The starting design is a 94-residue helical minibinder, modelled with its fourth and fifth helices lying against a largely loop-formed surface of methionyl-tRNA formyltransferase from Brevibacillus.

Target sequence, possibly a single domain of the enzyme: MDFYSPDQSSSTDENRVLALYQKVIEGWNKREADLMSEPFAPDGEMIGFDGTQFTGKTEIQKHLQEVFAHHPTPSYVTKIRSIRRLSHGAMILRALAGMIPAGKAELKPELNAHHSFVVVRIEEVWQVVLFQNTPAQFHGRPELVQQFTNELKTML

Starting binder sequence: SREELRRELERLAREAEAQYPGDPDLRELLRIVRRRARNASEAQLRAAVDLLEPIARGEDLEEAIIVGFMKFQWADPEMWRKLGEVRRRIAARR

A model of the two together, with the target as the first chain:
């Protein structure tokens, strides 16, 4: 499976999309709801690990405020799989994601997910219209879970 | 059904007690889960059963709480907030 390499094929738009993704991840890891939600379009959508959909930057921010106020949330470890252009003003980023519980040093494979991250340009500003977690459970294929986890470990 | 899920929940709770005999953190976790189960919907009971399954197998309490939270925070947010407090106390003792 090939992975994205910013040193070899980056464009200005790819760098902007990567920066938005990194801001979303940083906001979660720092437990900063404003930082995490800021890249979303006003009507942008987030689908959480548990499958709940949140529609709109304001709804996303309020949800994150509640989560961070009450939970020592696990931190993301991510590996960019690809960044692709869909049209002149639309791009998609794909990543592997895993999580390390607060105060721990190891990935918890039950929390592995594929990330899909869709951005559009509106009036020269790139904004997130979808951030989706898809749990990566592999349904009875533990060797695929381990392979996924091993890829994430290269980012530690 | 809710009745079947309540029976399964209690079975798992007893197995968890056997895995963690005399553990005050498990005792508090079960107190929270049992209290919330009294008026729980079927979906909330399924989330509680899912939480107790790894614990009944002897897996780590702290990790079970965080995995359960990430999977099922929608089902009973107040339960998960209270369980977050239990997790913090476990972490503080380590």
């Amino acid at each position: 499976m090939d992975f994205y390499s910013p040193d070899q094929s980056s464009s200005t738009d790819e760098n902007r999309v990567l920066a938005l993704y990194q801001k979303v991840i940083e906001g979660w890891n720092k437990r900063e709801a404003d930082l995490m939600s800021e890249p979303f379009a006003p009507d942008g959508e987030m689908i959480g690990f548990d499958g709940t959909q949140f529609t709109g930057k304001t709804e996303i921010q309020k949800h994150l405020q509640e989560v961070f106020a009450h939970h020592p949330t696990p931190s993301y470890v991510t590996k960019i799989r690809s960044i692709r252009r869909l049209s002149h003003g639309a791009m998609i980023l794909r990543a592997l994601a895993g999580m390390i519980p607060a105060g721990k040093a190891e990935l918890k494979p039950e929390l592995n997910a594929h990330h899909s991250f869709v951005v559009v340009r509106i009036e020269e500003v790139w904004q997130v219209v979808l951030f989706q977690n898809t749990p990566a459970q592999f349904h009875g294929r533990p060797e695929l879970v381990q392979q996924f986890t091993n890829e994430l470990k290269t980012m530690l | 059904s809710r009745e079947e899920l309540r029976r399964e929940l209690e079975r798992l709770a007893r197995e968890a007690e056997a895995q963690y005999p005399g553990d005050p953190d498990l005792r508090e976790l079960l107190r929270i889960v049992r209290r919330r189960a009294r008026n729980a919907s079927e979906a909330q009971l399924r989330a509680a059963v899912d939480l107790l399954e790894p614990i009944a197998r002897g897996e780590d309490l702290e990790e079970a709480i965080i995995v359960g939270f990430m999977k099922f925070q929608w089902a009973d947010p107040e339960m998960w907030r209270k369980l977050g407090e239990v997790r913090r106390r476990i972490a503080a003792r380590r």

Along helix 4, the binder's E62 and E63 form salt bridges with the target's K104 and K108, respectively. A nonpolar face follows, made of binder I66, V67, F69 and M70, and beyond it binder W74 rests against target D50. From helix 5, binder R81, R87 and R88 reach the region of target H70, P72 and A102. The structures and effects on binding described here are computed, and should be read as plausible estimates rather than measurements. Each variant is made from, and compared with, the running best, which is initially the starting design.

## Variant 1: E63->H

Histidine replaces binder E63, the salt-bridge partner of target K108. The change is predicted to make the binder bind far worse, and it is not kept. The variant cannot be placed reliably on the target, probably because a mostly neutral ring cannot supply the negative charge that pairs with the lysine.

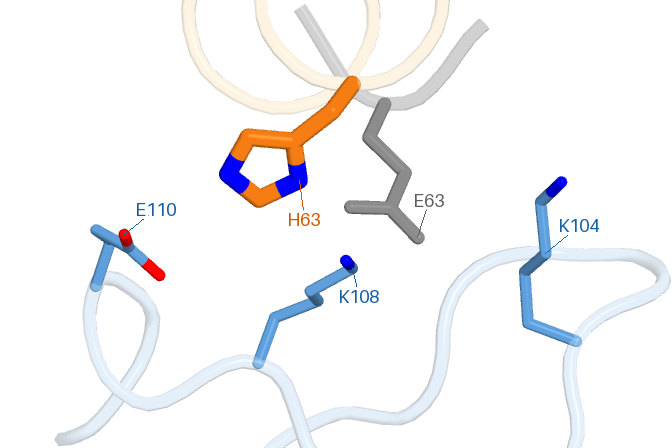
Binder change E63->H with target K104, K108 and E110, showing the old side chain in gray, the new one in orange and target residues in blue. Throughout, dashed lines are the polar contacts of just the one model drawn; the discussion ignores those that don't recur across predictions.

## Variant 2: F72->I

Binder F72, on helix 4, only grazes target D50 and here becomes isoleucine. The predicted result is much poorer binding, so the running best stands. No dependable complex emerges, which so light a contact does not explain. A beta-branched side chain may disturb the helix or the binder's own packing.

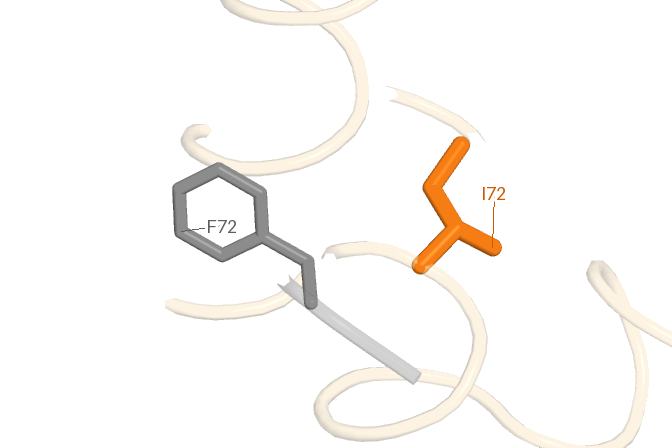
Binder change F72->I, overlaid on the earlier pose, with no target residue near enough to draw.

## Variant 3: E63->R

Arginine takes the place of binder E63 opposite target K108. This change badly hurts modelled binding and is dropped. The binding mode becomes uncertain, plausibly because an attractive acid gives way to a positive charge beside the target's lysines.

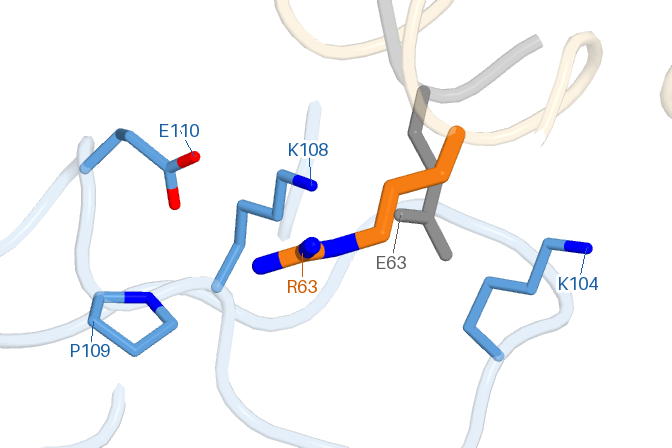
Binder change E63->R, overlaid on the earlier pose, with target K104, K108, P109 and E110.

## Variant 4: F69->I

Binder F69, whose ring lies against the target's V67 and H71, becomes isoleucine. In the computational screen this is predicted to weaken binding greatly, and F69 stays. The variant has no well-defined position on the target. Hydrophobicity alone seems insufficient here, and the reach and flat face of the ring may be needed.

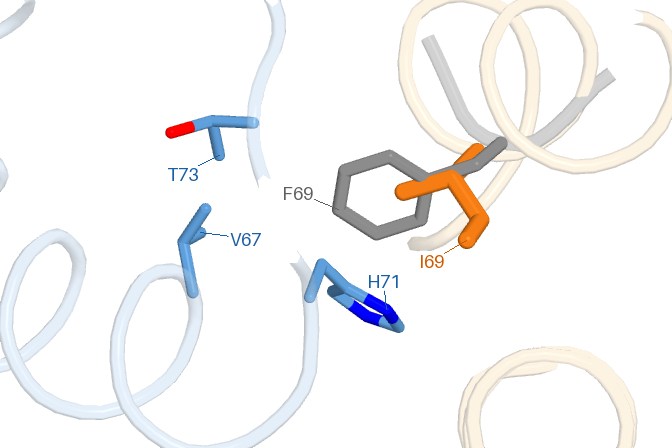
Binder change F69->I with target V67, H71 and T73.

## Variant 5: R88->H

On helix 5, histidine replaces binder R88, which hydrogen-bonds to the backbone of target H70. The variant is expected to bind about as well as the running best and does not displace it. Binder H88 loses the hydrogen bond and merely brushes target P72, suggesting that this bond contributes little.

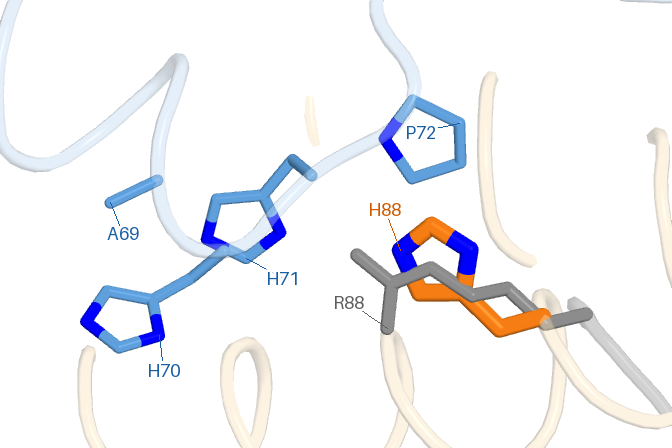
Binder change R88->H with target A69, H70, H71 and P72.

## Variant 6: W80->N

Binder W80, in marginal contact with target H71 from helix 5, becomes asparagine. On balance, predicted binding is unaffected, and the change is not adopted. The much smaller N80 makes a similarly faint contact, so the interface apparently does not depend on the bulk of the indole.

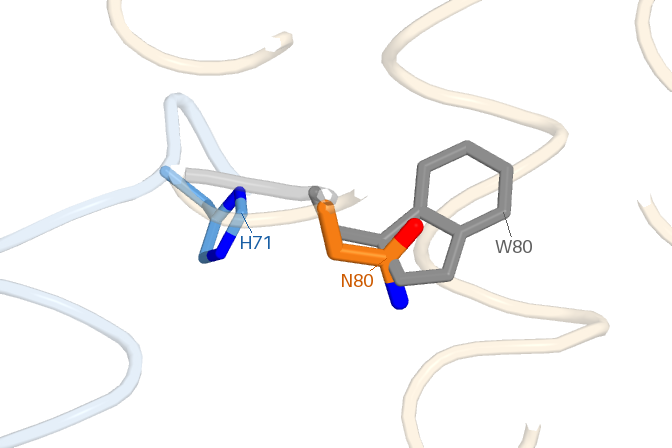
Binder change W80->N with target H71.

## Variant 7: I66->F and R88->K

I66->F enlarges a binder side chain that sits against target P74 and P101, while R88->K replaces the arginine bonded to the backbone of target H70. The pair hurts predicted binding and is set aside. The new contacts cannot be assigned with confidence. Since position 88 tolerates histidine, crowding of the prolines by phenylalanine is the likelier cause, though neither change is tested alone.

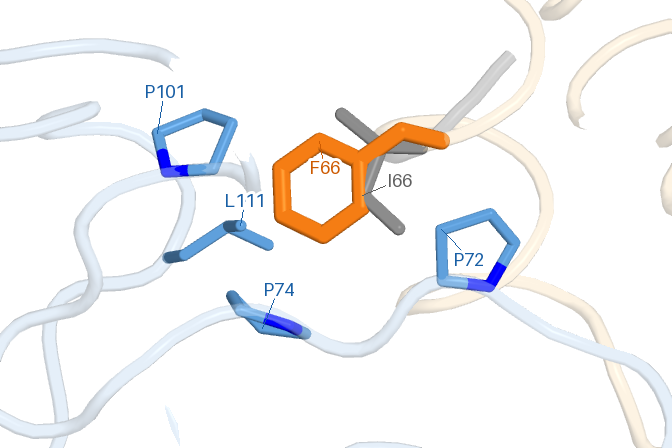
Binder change I66->F with target P72, P74, P101 and L111.

## Variant 8: M70->G

Glycine replaces binder M70, which nestles among target W28, P74, M99 and L111. The screen predicts much weaker binding, and methionine is retained. No credible bound arrangement is found. Removing the side chain presumably empties a hydrophobic pocket, and glycine may also loosen helix 4.

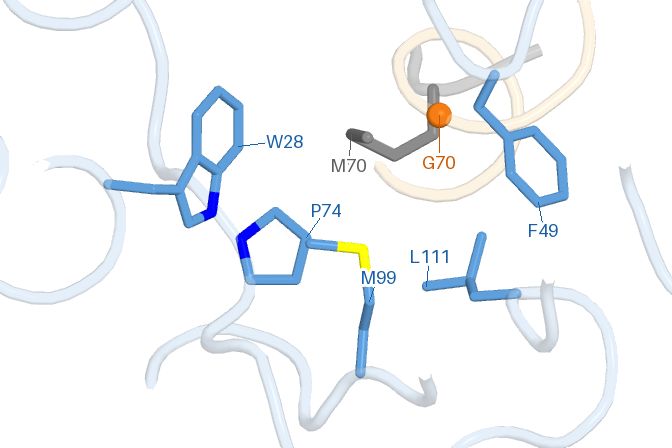
Binder change M70->G with target W28, F49, P74, M99 and L111.

## Variant 9: K71->P and R87->F

K71->P alters a helix 4 residue in light contact with target F49 and D50. R87->F replaces a binder arginine that rests on target P72 and hydrogen-bonds to the backbone of target A102. Together they are predicted to make the design bind far worse, and neither is kept. The complex is left unresolved. Proline, which lacks a backbone amide hydrogen, may disrupt the helix, but its effect cannot be separated from that of the phenylalanine.

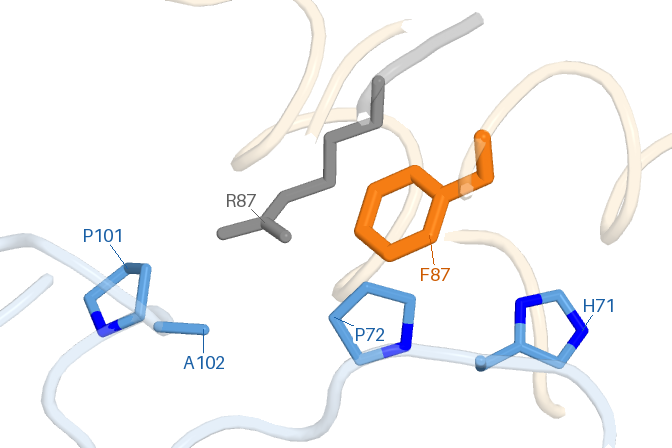
Binder change R87->F with target H71, P72, P101 and A102.

## Variant 10: V67->Q and R81->Q

Glutamine replaces both binder V67, which lies against target K108 and L111, and binder R81, which leans on target H70. The computed outcome is far poorer binding, leaving the running best unchanged. The variant's placement is unreliable. A polar amide may fit badly between the leucine and the lysine's aliphatic stem, although either change could contribute.

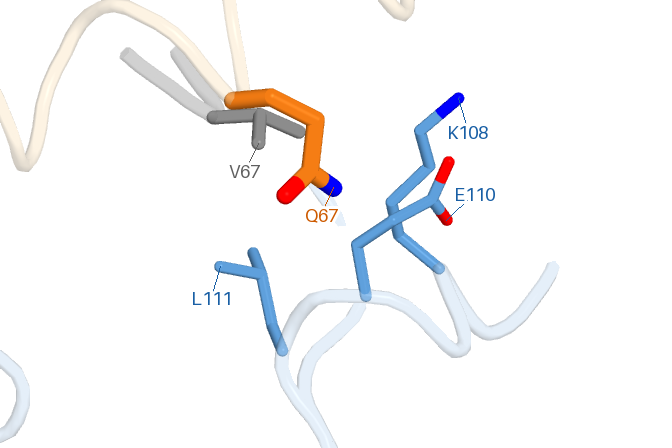
Binder change V67->Q, overlaid on the earlier pose, with target K108, E110 and L111.

## Variant 11: M70->F

Binder M70, in the pocket lined by target W28, P74, M99 and L111, becomes phenylalanine. The change severely hurts predicted binding and is discarded. No trustworthy contacts can be read from the model. Taken with the glycine variant, this suggests a pocket that needs filling but accommodates a flexible chain better than a rigid ring.

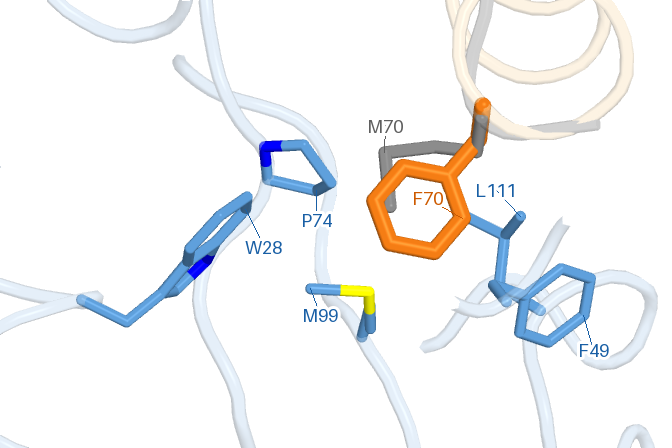
Binder change M70->F with target W28, F49, P74, M99 and L111.

## Variant 12: R81->Y

Tyrosine replaces binder R81 alongside target H70. The screen predicts essentially unchanged binding, so the running best keeps its arginine. Y81 preserves the contact with H70, and binder Q73 now settles against target D50. The target histidine seems to accept either a guanidinium group or an aromatic ring as its neighbour.

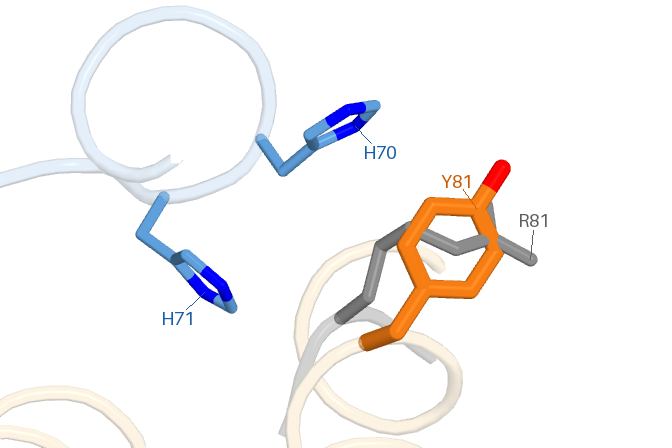
Binder change R81->Y with target H70 and H71.

## Variant 13: F69->E

Binder F69, which covers target V67 and H71, becomes glutamate. This is expected to make the design bind much worse, and it is not carried forward. The bound geometry is again uncertain. Like isoleucine, glutamate lacks the broad ring, and it probably adds the cost of placing a charge against the target's valine.

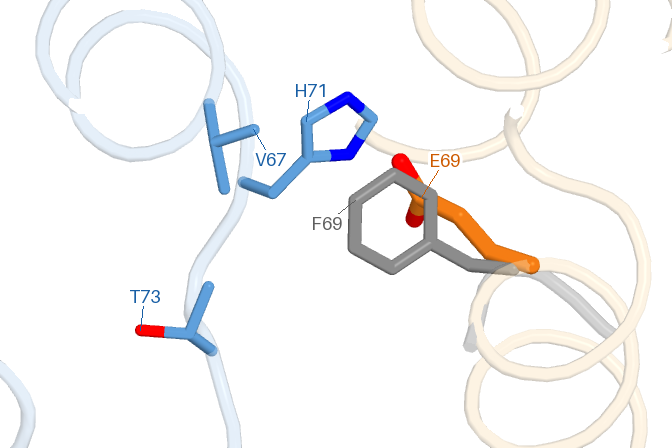
Binder change F69->E, overlaid on the earlier pose, with target V67, H71 and T73.

## Variant 14: V67->D

Aspartate replaces binder V67 where it meets target K108 and L111. The prediction is for sharply poorer binding, and valine stays. The model offers no convincing complex. Although the nearby lysine might seem to invite an acid, the site appears to call for nonpolar contact, and aspartate is also a poor helix former.

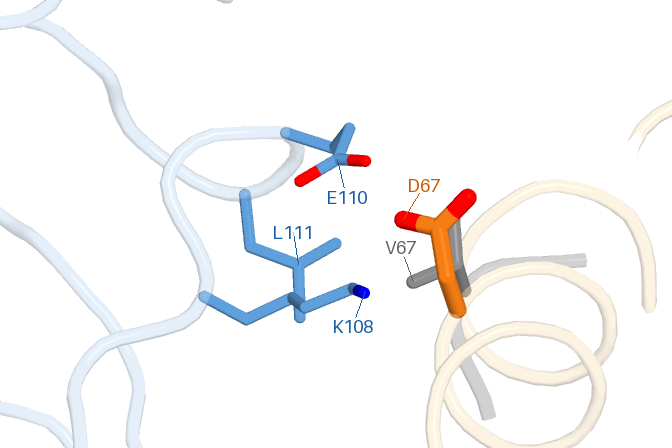
Binder change V67->D, overlaid on the earlier pose, with target K108, E110 and L111.

## Variant 15: W74->S

Binder W74, whose indole rests against target D50, becomes serine. The change helps predicted binding, and this variant becomes the running best. S74 hydrogen-bonds to target D50 through its backbone, and to target D50 and T52 through its side chain. A small hydroxyl group probably suits this polar patch better than a bulky ring does.

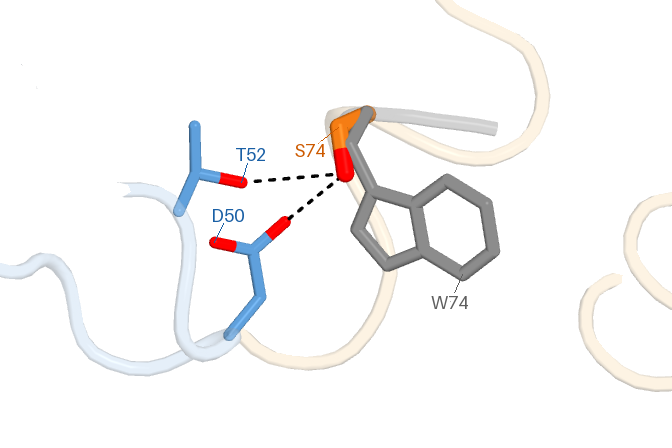
Binder change W74->S with target D50 and T52.

## Variant 16: K71->I and Q73->A

With S74 in place, binder K71 becomes isoleucine and Q73 becomes alanine. The lysine skims target F49, D50 and L111, and the glutamine skims target D50, H63 and V67. The screen predicts greatly weakened binding, so both changes are dropped. The variant cannot be positioned with any certainty. Such slight contacts do not account for the loss, and either change could be responsible.

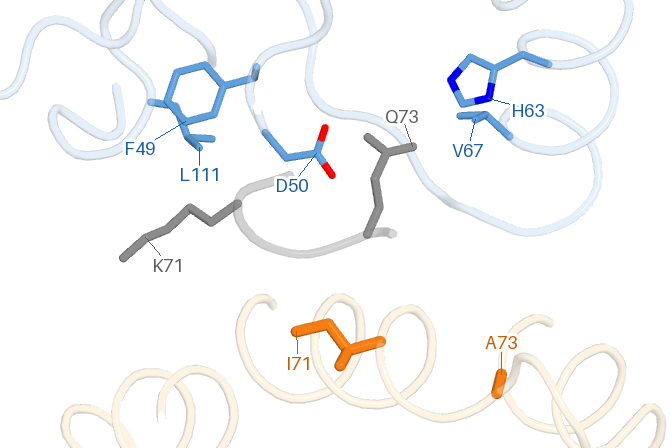
Binder changes K71->I and Q73->A, overlaid on the earlier pose, with target F49, D50, H63, V67 and L111.

## Variant 17: R87->H

Histidine replaces binder R87, which in the running best lies against target P72. The change is predicted to make the design bind far better, and it joins S74 in the new running best. H87 keeps the proline contact, while new contacts appear between binder E63 and target P101, binder M70 and target F49, and binder R88 and target H70. The compact ring may allow both helices to seat more closely.

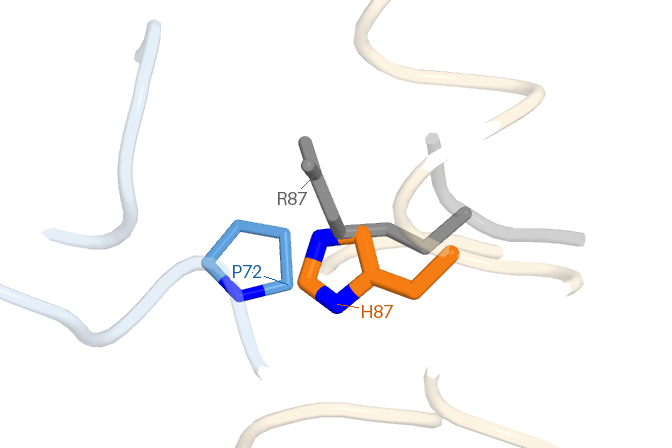
Binder change R87->H with target P72.

## Variant 18: R35->D and F72->H

R35->D reverses a charge on binder helix 2 that has no persistent contact with the target, and F72->H alters the binder ring that grazes target D50. The net prediction is improved binding, and both changes are carried forward. D35 likewise makes no lasting contact and H72 only brushes D50, so the contacts do not explain the gain, and neither change can be credited alone.

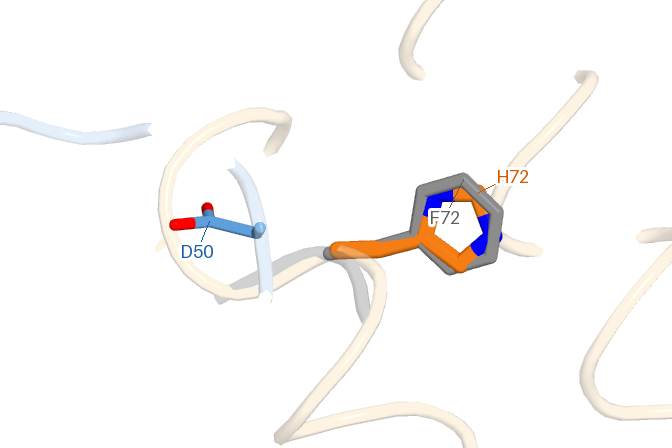
Binder change F72->H with target D50.

## The resulting design

The best design overall carries R35->D, F72->H, W74->S and R87->H, and is predicted to bind far better than the start.

Final binder sequence: SREELRRELERLAREAEAQYPGDPDLRELLRIVRDRARNASEAQLRAAVDLLEPIARGEDLEEAIIVGFMKHQSADPEMWRKLGEVHRRIAARR

Its interface is modelled with confidence. The nonpolar face of helix 4 is preserved, and binder K71 now lies against target F49. In the preceding loop, binder E59 and D60 add salt bridges to target K108 and K104, respectively. Like charges sit close together where binder E59 approaches target E110 and binder R94 approaches target K104.

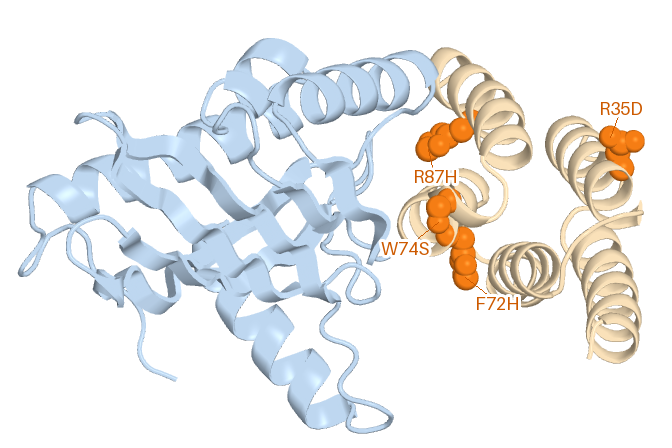
The final complex, with the target in pale blue, the binder in pale orange and side chains that differ from the start as orange spheres.

## What the target asks of a binder

The predictions favor a helix that presents closely fitted nonpolar side chains: a flexible methionine at binder position 70 for the pocket around target W28, an aromatic ring at 69 against target V67 and H71, and a small aliphatic residue at 67 beside target L111. Isoleucine at 66 probably suits the target's prolines. At one end of this face they favor acids, notably binder E63, opposite target K104 and K108. At the other they favor a small hydrogen-bonding residue at 74 for target D50 and T52.

On helix 5, histidine is preferred to arginine at 87 against target P72, whereas binder positions 80, 81 and 88 tolerate the single changes tried. The predictions argue against removing or reversing the charge at binder position 63, putting an acid at 67, giving up the ring at 69, and using glycine or phenylalanine at 70. They also advise caution at 71 to 73, where contacts are mostly light, yet isoleucine at 72 and both paired changes involving 71 carry large predicted losses.